# Substitutions in a minibinder against a DUF4258 protein

The target was a DUF4258 domain-containing protein from Candidatus Kaiserbacteria.

Target sequence: MNIFFTDHVREKIRERGIAIAKIDETVHHSEFTRATYNGREERHKKFGKNYLMVVVRQERGALIVITAHWVGKLPKE

Starting minibinder sequence: MSFKEVMEEILELGVSPDEAEVIVEEFVKKNPGDKKAIELLKKLKKETKKDPADRKKMQKIVKKFLKQ

The predicted pose of the binder on its target:
Amino acid sequence: MNIFFTDHVREKIRERGIAIAKIDETVHHSEFTRATYNGREERHKKFGKNYLMVVVRQERGALIVITAHWVGKLPKE
Amino acid sequence: MSFKEVMEEILELGVSPDEAEVIVEEFVKKNPGDKKAIELLKKLKKETKKDPADRKKMQKIVKKFLKQ
Repeated sequence: MNIFFTDHVREKIRERGIAIAKIDETVHHSEFTRATYNGREERHKKFGKNYLMVVVRQERGALIVITAHWVGKLPKE
Repeated sequence: MSFKEVMEEILELGVSPDEAEVIVEEFVKKNPGDKKAIELLKKLKKETKKDPADRKKMQKIVKKFLKQ
């Protein structure tokens, strides 16, 4: 499965200093995943006190990473 | 889909602040004359600069725009 980063998320990663390895861990080893808008899903994994949340969309043979950010808690917390 | 409907869906689905920013940005790209949507996008971008971003505060911002 190929993982592609949008221009939007590349800018956010740079601005926020998010390690690509943590995005990779989150998309592959999510601790909480939920479907959201327009075929997208939020994937979450905890790193220290915060979760890394990564928004993805699955397309034929590829996973498109749309955006990522640190969040303080899961959506149902 | 109207801007009102977009804001309602953001709240109903409980999306992350960053996902909300992307959704509104996409709306603004399709509707570049919508001044309210442009203003909301600016406020969402300010909220998503926080580390970590606050989902509840993002929702309050969107709710405020729904009441306008």

All structures here were computed rather than measured, so every effect on binding is a prediction.

## Step 1: V15→I, K43→E, M58→G

With V15→I, K43→E and M58→G, predicted binding was favoured over that of the starting design, and all three were carried forward. In a binder loop, V15 had only grazed target R34, T36 and E42, whereas the larger isoleucine settled against T36. Binder positions 43 (helix 3) and 58 (helix 4) had no lasting target contact before or after. Elsewhere, binder A53 met target H69, while hydrogen bonds to target E42 and H8 were lost. A fuller fit at T36 may have helped, but no substitution was tested alone.

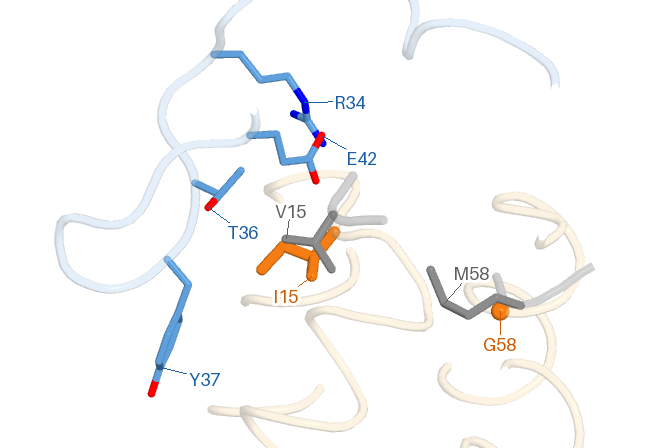
V15→I and M58→G with target R34, T36, Y37 and E42, showing old side chains in gray, new ones in orange and target residues in blue. These views use one predicted model apiece and draw its polar contacts as dashes; the text counts only contacts that most of the models share.

## Step 2: I15→A, T48→D, P52→S

The predicted affinity of the I15→A, T48→D and P52→S variant came out far behind the best design so far. It could not be placed reliably, leaving only the old contacts as evidence. Binder I15 had rested on target T36, T48 in helix 3 had shared a backbone hydrogen bond with target R16, and loop residue P52 had lain against target N50, W70 and V71. Reduced nonpolar contact from both loops was one possible cause.

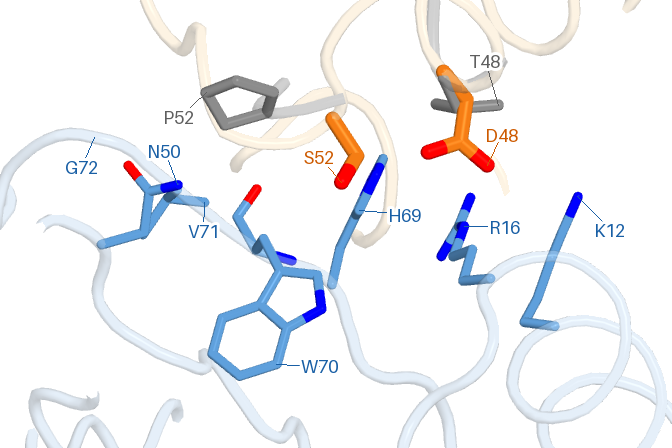
P52→S and T48→D laid onto the earlier design's pose, with target R16, N50, W70 and V71.

## Step 3: E19→N, V22→I

The variant with E19→N and V22→I, both in helix 2, showed much poorer predicted binding and was dropped. No dependable complex emerged. Binder E19 had hydrogen-bonded to target T36 and touched V55, while binder V22 had fitted against target H8, I66 and T67. Asparagine may have been too short, or isoleucine too bulky, but the two effects could not be separated.

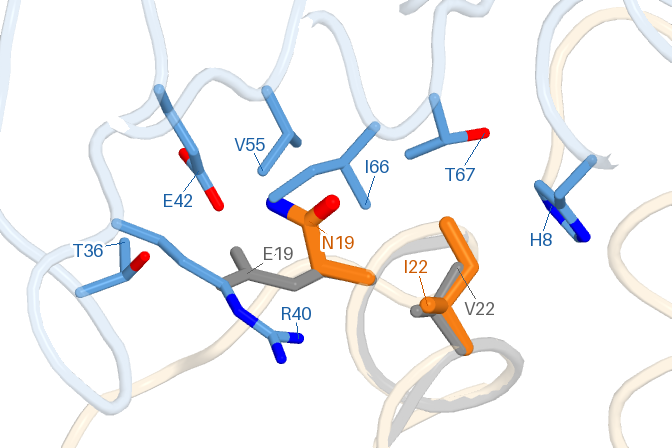
E19→N and V22→I laid onto the earlier design's pose, with target H8, T36, V55, I66 and T67.

## Step 4: V22→I, E26→D, R55→L

The binder with V22→I, E26→D and R55→L was predicted to underperform the best design so far by a wide margin. Its position on the target was uncertain. Besides enlarging V22 again, it shortened E26 in helix 2, the salt-bridge partner of target R40. It also removed R55 from helix 4, which had paired with target E42 and touched P75, despite lying near the positive R34. Disturbing either charge pair could have contributed.

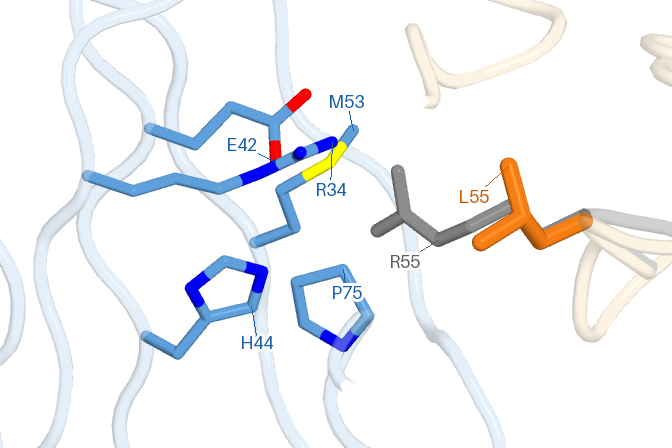
R55→L with target R34, E42, H44, M53 and P75.

## Step 5: E9→L, S16→T, D18→N

Under E9→L, S16→T and D18→N, the modelled interaction was strongly disfavoured, and the variant was set aside. It had no reliable binding geometry. Previously, binder E9 in helix 1 had leaned on target Y37, and loop residue S16 on target M53. Binder D18 in helix 2 had formed a salt bridge with target R16 and a hydrogen bond with H69. Neutral asparagine cannot keep that bridge, a plausible cost that was never isolated.

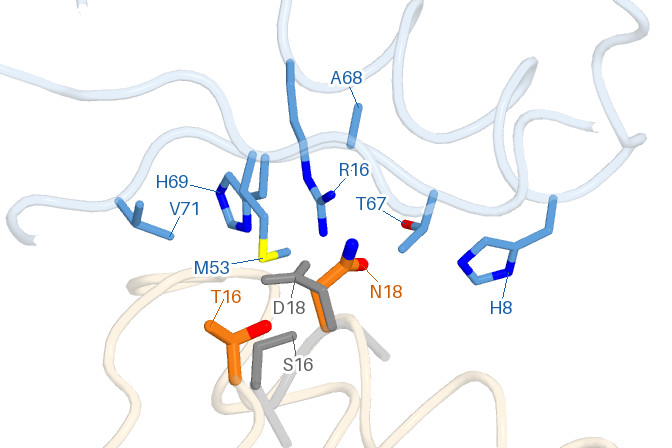
D18→N and S16→T laid onto the earlier design's pose, with target R16, M53, T67 and H69.

## Step 6: E19→L, P52→G

In computed affinity, the E19→L and P52→G variant fell behind the best design so far. Leucine kept the contact with target V55 and removed a negative charge near E42, but could not hydrogen-bond to T36. Glycine gave up proline's fit against target N50, W70 and V71, only brushing R16 and H69. Binder L13 and G14 also lost backbone hydrogen bonds with target R34. New bonds to target T67 and K12 apparently did not compensate.

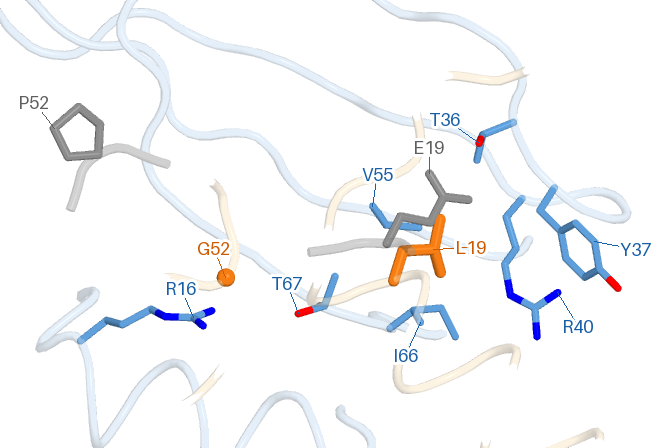
E19→L and P52→G with target R16, T36, Y37 and V55.

## Step 7: E12→K, K57→A

The E12→K and K57→A variant showed better predicted binding and became the best design so far. Neither binder position, in helices 1 and 4 respectively, held a steady contact with the target before or after. Elsewhere, binder L13 gained contact with target T36, and binder D18 switched its hydrogen bond from target H69 to T67. Any benefit was presumably indirect, and the contacts did not reveal which substitution mattered.

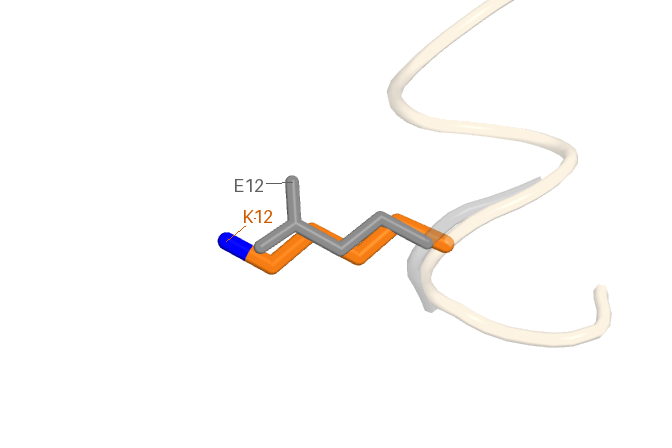
E12→K, with no target residue close enough to be drawn.

## Step 8: L13→M

The binder with L13→M was predicted to bind less well than the best design so far. In helix 1, leucine had covered both target T36 and Y37. Methionine kept T36 and the backbone hydrogen bond with target R34, but lost Y37. Binder D18 also moved its hydrogen bond from target T67 back to H69. A branched side chain seemed to suit the surface by the tyrosine ring better than a flexible, unbranched one.

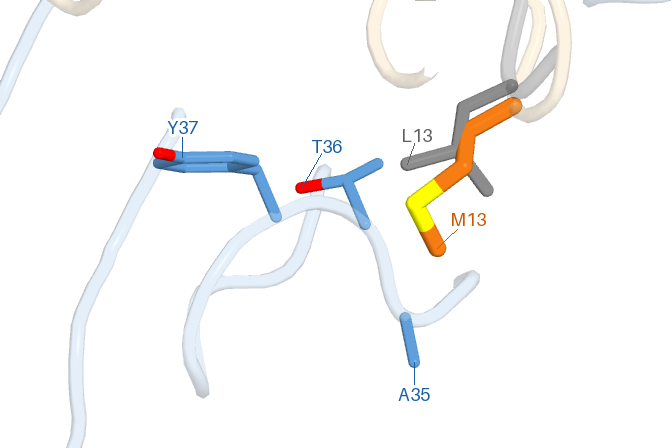
L13→M with target A35, T36 and Y37.

## Step 9: E9→K, I15→E, V22→A

With E9→K, I15→E and V22→A, predicted binding was heavily disfavoured, and none was kept. The modelled complex was too uncertain to interpret. Binder E9, which had lain along target Y37, reversed its charge. Binder I15, by then only skimming target R34, T36 and Y37, became acidic. Alanine at binder position 22 offered less nonpolar surface to target H8, I66 and T67. Any of these could have been costly.

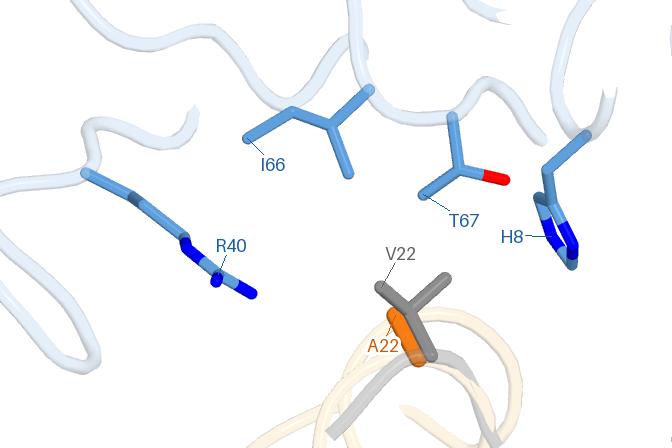
V22→A laid onto the earlier design's pose, with target H8, R40, I66 and T67.

## Step 10: T48→W, P52→E, R55→Y

The expected affinity of the T48→W, P52→E and R55→Y variant trailed that of the best design so far. Tryptophan merely grazed target K12, E15 and R16, and the backbone hydrogen bond with R16 disappeared. Glutamate kept target V71 and hydrogen-bonded to the G72 backbone, but lost N50 and W70. Tyrosine met target V71 instead of P75. The added aromatic bulk apparently did not repay the lost contacts.

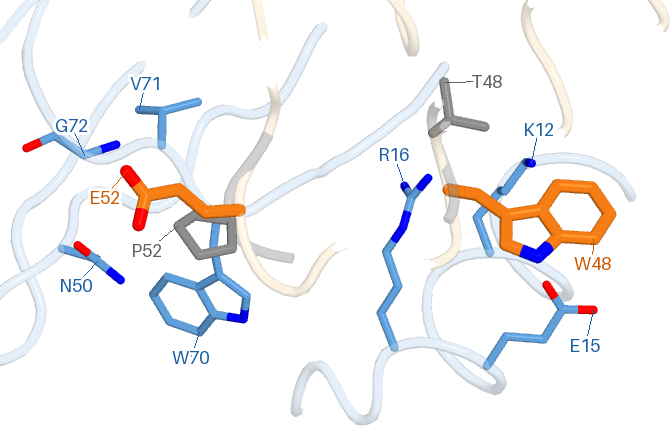
P52→E and T48→W with target K12, R16, W70, V71 and G72.

## Step 11: P52→S

On its own, P52→S gave far poorer predicted binding and was discarded. Serine made a backbone hydrogen bond with target H69 in place of proline's contacts with N50, W70 and V71, and binder V22 slipped off target T67. Proline's nonpolar ring restricts the backbone, so it may have both shaped the loop and supplied contact surface. This substitution could have accounted for much of step 2, though the contacts did not explain why variants with glycine or glutamate here suffered less.

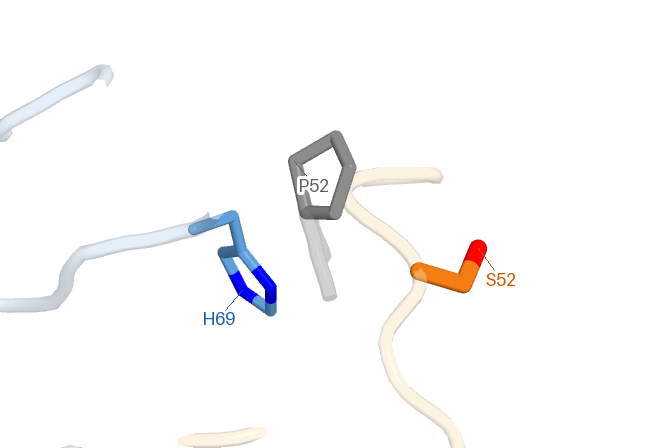
P52→S with target H69, the old binder laid onto the new pose.

## Step 12: L66→E

The binder with L66→E was predicted to outbind the best design so far, and replaced it. Neither side chain at this helix 4 position steadily touched the target. Elsewhere, binder I15 regained target T36, binder S16 left target M53 to hydrogen-bond with H69, and binder E19 traded its bond to target T36 for contact with M53. Binder T48 lost its backbone bond with target R16. These mixed shifts offered no clear explanation for the gain.

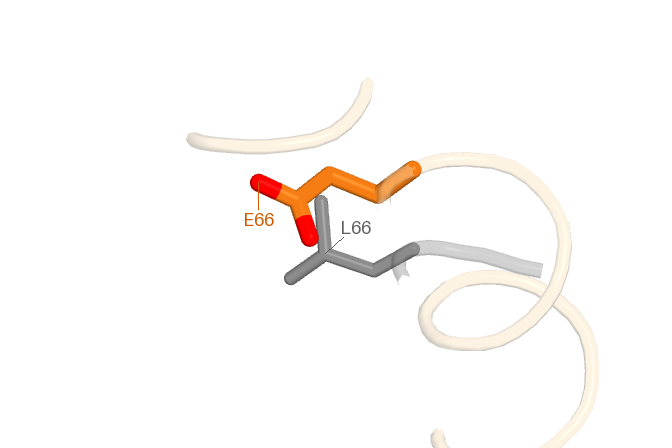
L66→E, with no target residue near enough to be shown.

## Step 13: S16→N

Under S16→N, the predicted interaction was essentially unaffected, and serine stayed. In the binder loop, serine had touched and hydrogen-bonded to target H69, whereas asparagine lay against target M53. Binder E19 recovered its hydrogen bond with target T36 as binder I15 lost contact there. The exchanges seemed to cancel, suggesting room for either small polar side chain.

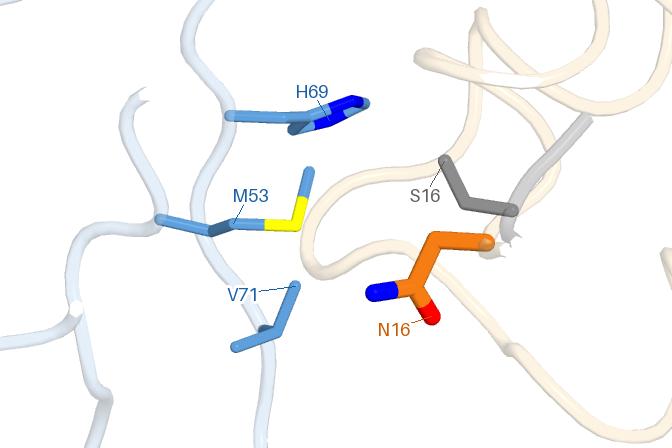
S16→N with target M53, H69 and V71.

## Step 14: L13→S, I15→K, E25→S

With L13→S, I15→K and E25→S, computed affinity ended up far below that of the best design so far. Binder S13 kept the backbone hydrogen bond with target R34 but no longer covered T36 and Y37. Binder K15 hydrogen-bonded to target T36, yet brought a positive charge close to R34. Position 25 in helix 2 lost only a faint contact with target H8. Lost nonpolar contact and charge repulsion were plausible causes, neither tested alone.

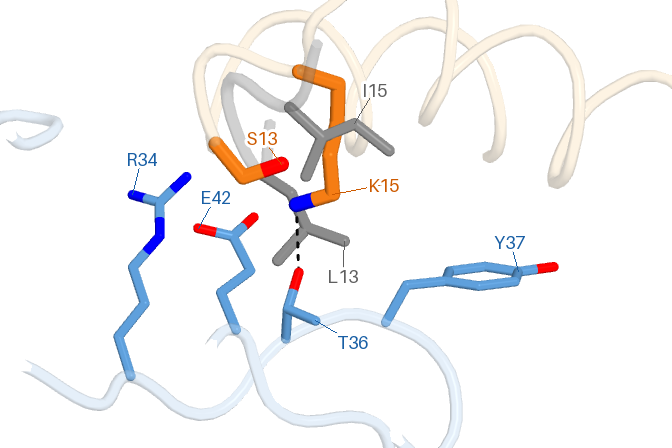
I15→K and L13→S with target R34, T36, Y37 and E42.

## Step 15: L13→I

The L13→I variant showed roughly unchanged predicted binding, so leucine was retained. Isoleucine preserved the backbone hydrogen bond with target R34 and the contacts with T36 and Y37, while binder R55 picked up target P75. Together with the methionine result, this suggested that either branched side chain served, provided it reached both T36 and Y37.

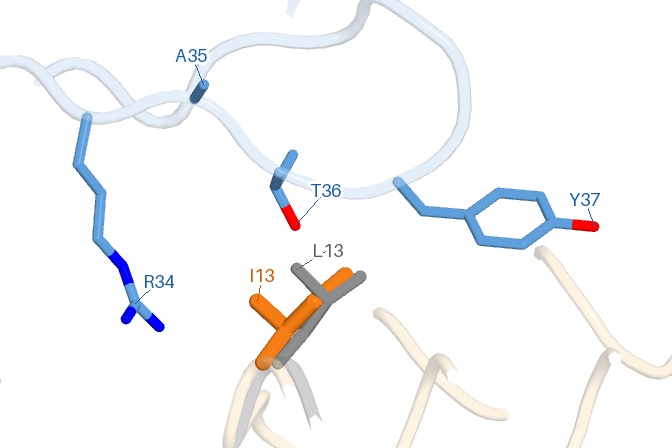
L13→I with target R34, A35, T36 and Y37.

## Step 16: L13→W, E19→S, P52→W

The binder with L13→W, E19→S and P52→W was predicted to fall far short of the best design so far. No trustworthy placement was found. The tryptophans may have been too large where binder L13 had met target T36 and Y37, and where binder P52 had come to rest on target R16 and H69. Serine probably lacked the reach of binder E19 across target E42, M53 and V55.

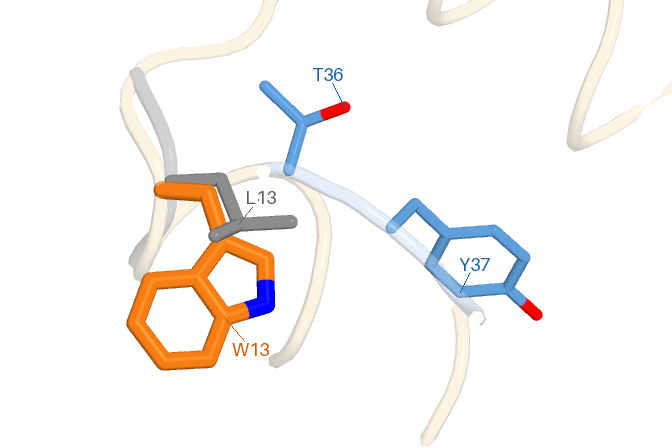
L13→W laid onto the earlier design's pose, with target T36 and Y37.

## Step 17: E19→I

With E19→I alone, the modelled interaction was sharply disfavoured, and glutamate stayed. The variant could not be positioned with confidence. Binder E19 had sat near the like-charged target E42, so a neutral residue might have seemed helpful, but its long side chain had also lain against E42, M53 and V55. Isoleucine branches next to the backbone and has no polar tip, either of which may have spoiled the fit.

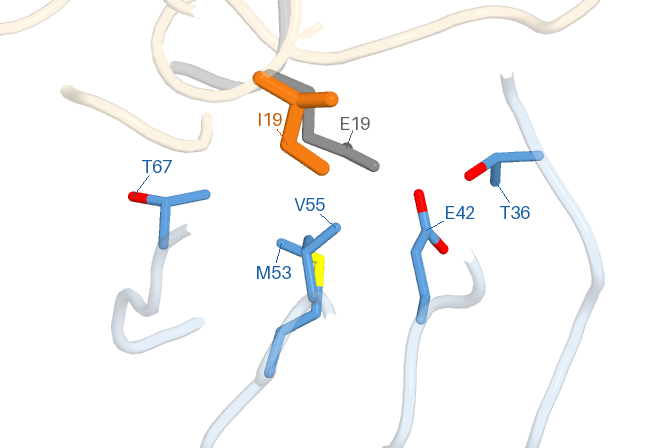
E19→I laid onto the earlier design's pose, with target T36, E42, M53 and V55.

## Step 18: V6→L

The binder with V6→L roughly matched the best design so far in predicted binding and was not adopted. In helix 1, valine had scarcely reached target Y37, whereas the longer leucine rested against it. Binder R55 also gained contact with target P75. Binder E9, L13 and I23 already touched that tyrosine, so further coverage may have added little.

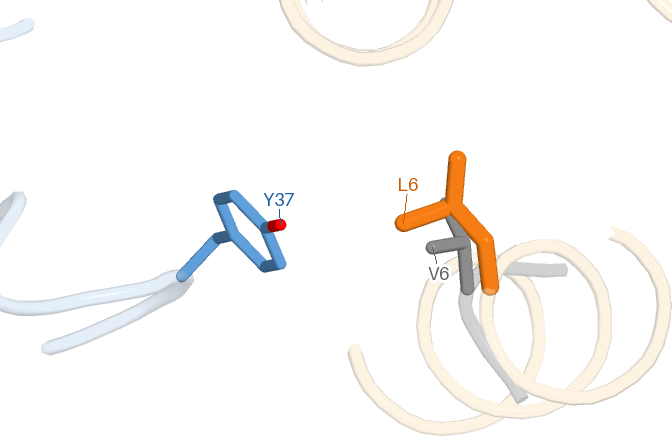
V6→L with target Y37.

## The final design

The overall best design came from step 12 and carried E12→K, V15→I, K43→E, K57→A, M58→G and L66→E. Its predicted binding was far better than that of the start, and its interface was modelled with confidence. Of the six substituted positions, only 15 steadily touched the target, so direct contacts left much of the gain unexplained.

Final sequence: MSFKEVMEEILKLGISPDEAEVIVEEFVKKNPGDKKAIELLKELKKETKKDPADRKAGQKIVKKFEKQ

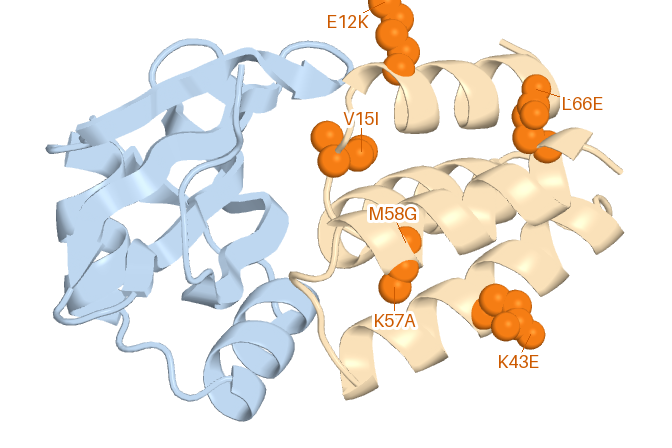
The whole final complex, with the target in pale blue, the binder in pale orange and side chains that differ from the start as orange spheres.

## What this target wants from a binder

The predictions favoured branched nonpolar side chains against the target strand bearing T36 and Y37: leucine or isoleucine at binder position 13, with a backbone hydrogen bond to target R34, and probably isoleucine at 15. Binder position 16 accepted serine or asparagine. Proline was preferred at binder position 52, beside target R16 and H69 in the final model.

Along helix 2, the favoured designs paired binder D18, E21 and E26 with target R16, K12 and R40 respectively, and set binder V22 and I23 against target I66 and Y37, although none of these was tested alone. Glutamate was preferred at binder position 19, over target M53 and V55, despite the nearby E42.

The clearest substitutions to avoid were P52→S and E19→I, followed by L13→M. Combined substitutions also argued, less directly, against charge at 15, resizing V22, altering the acids at 18 and 26, and very small or very large residues at 13. Overall, the predictions favoured preserving this interface while varying positions away from it.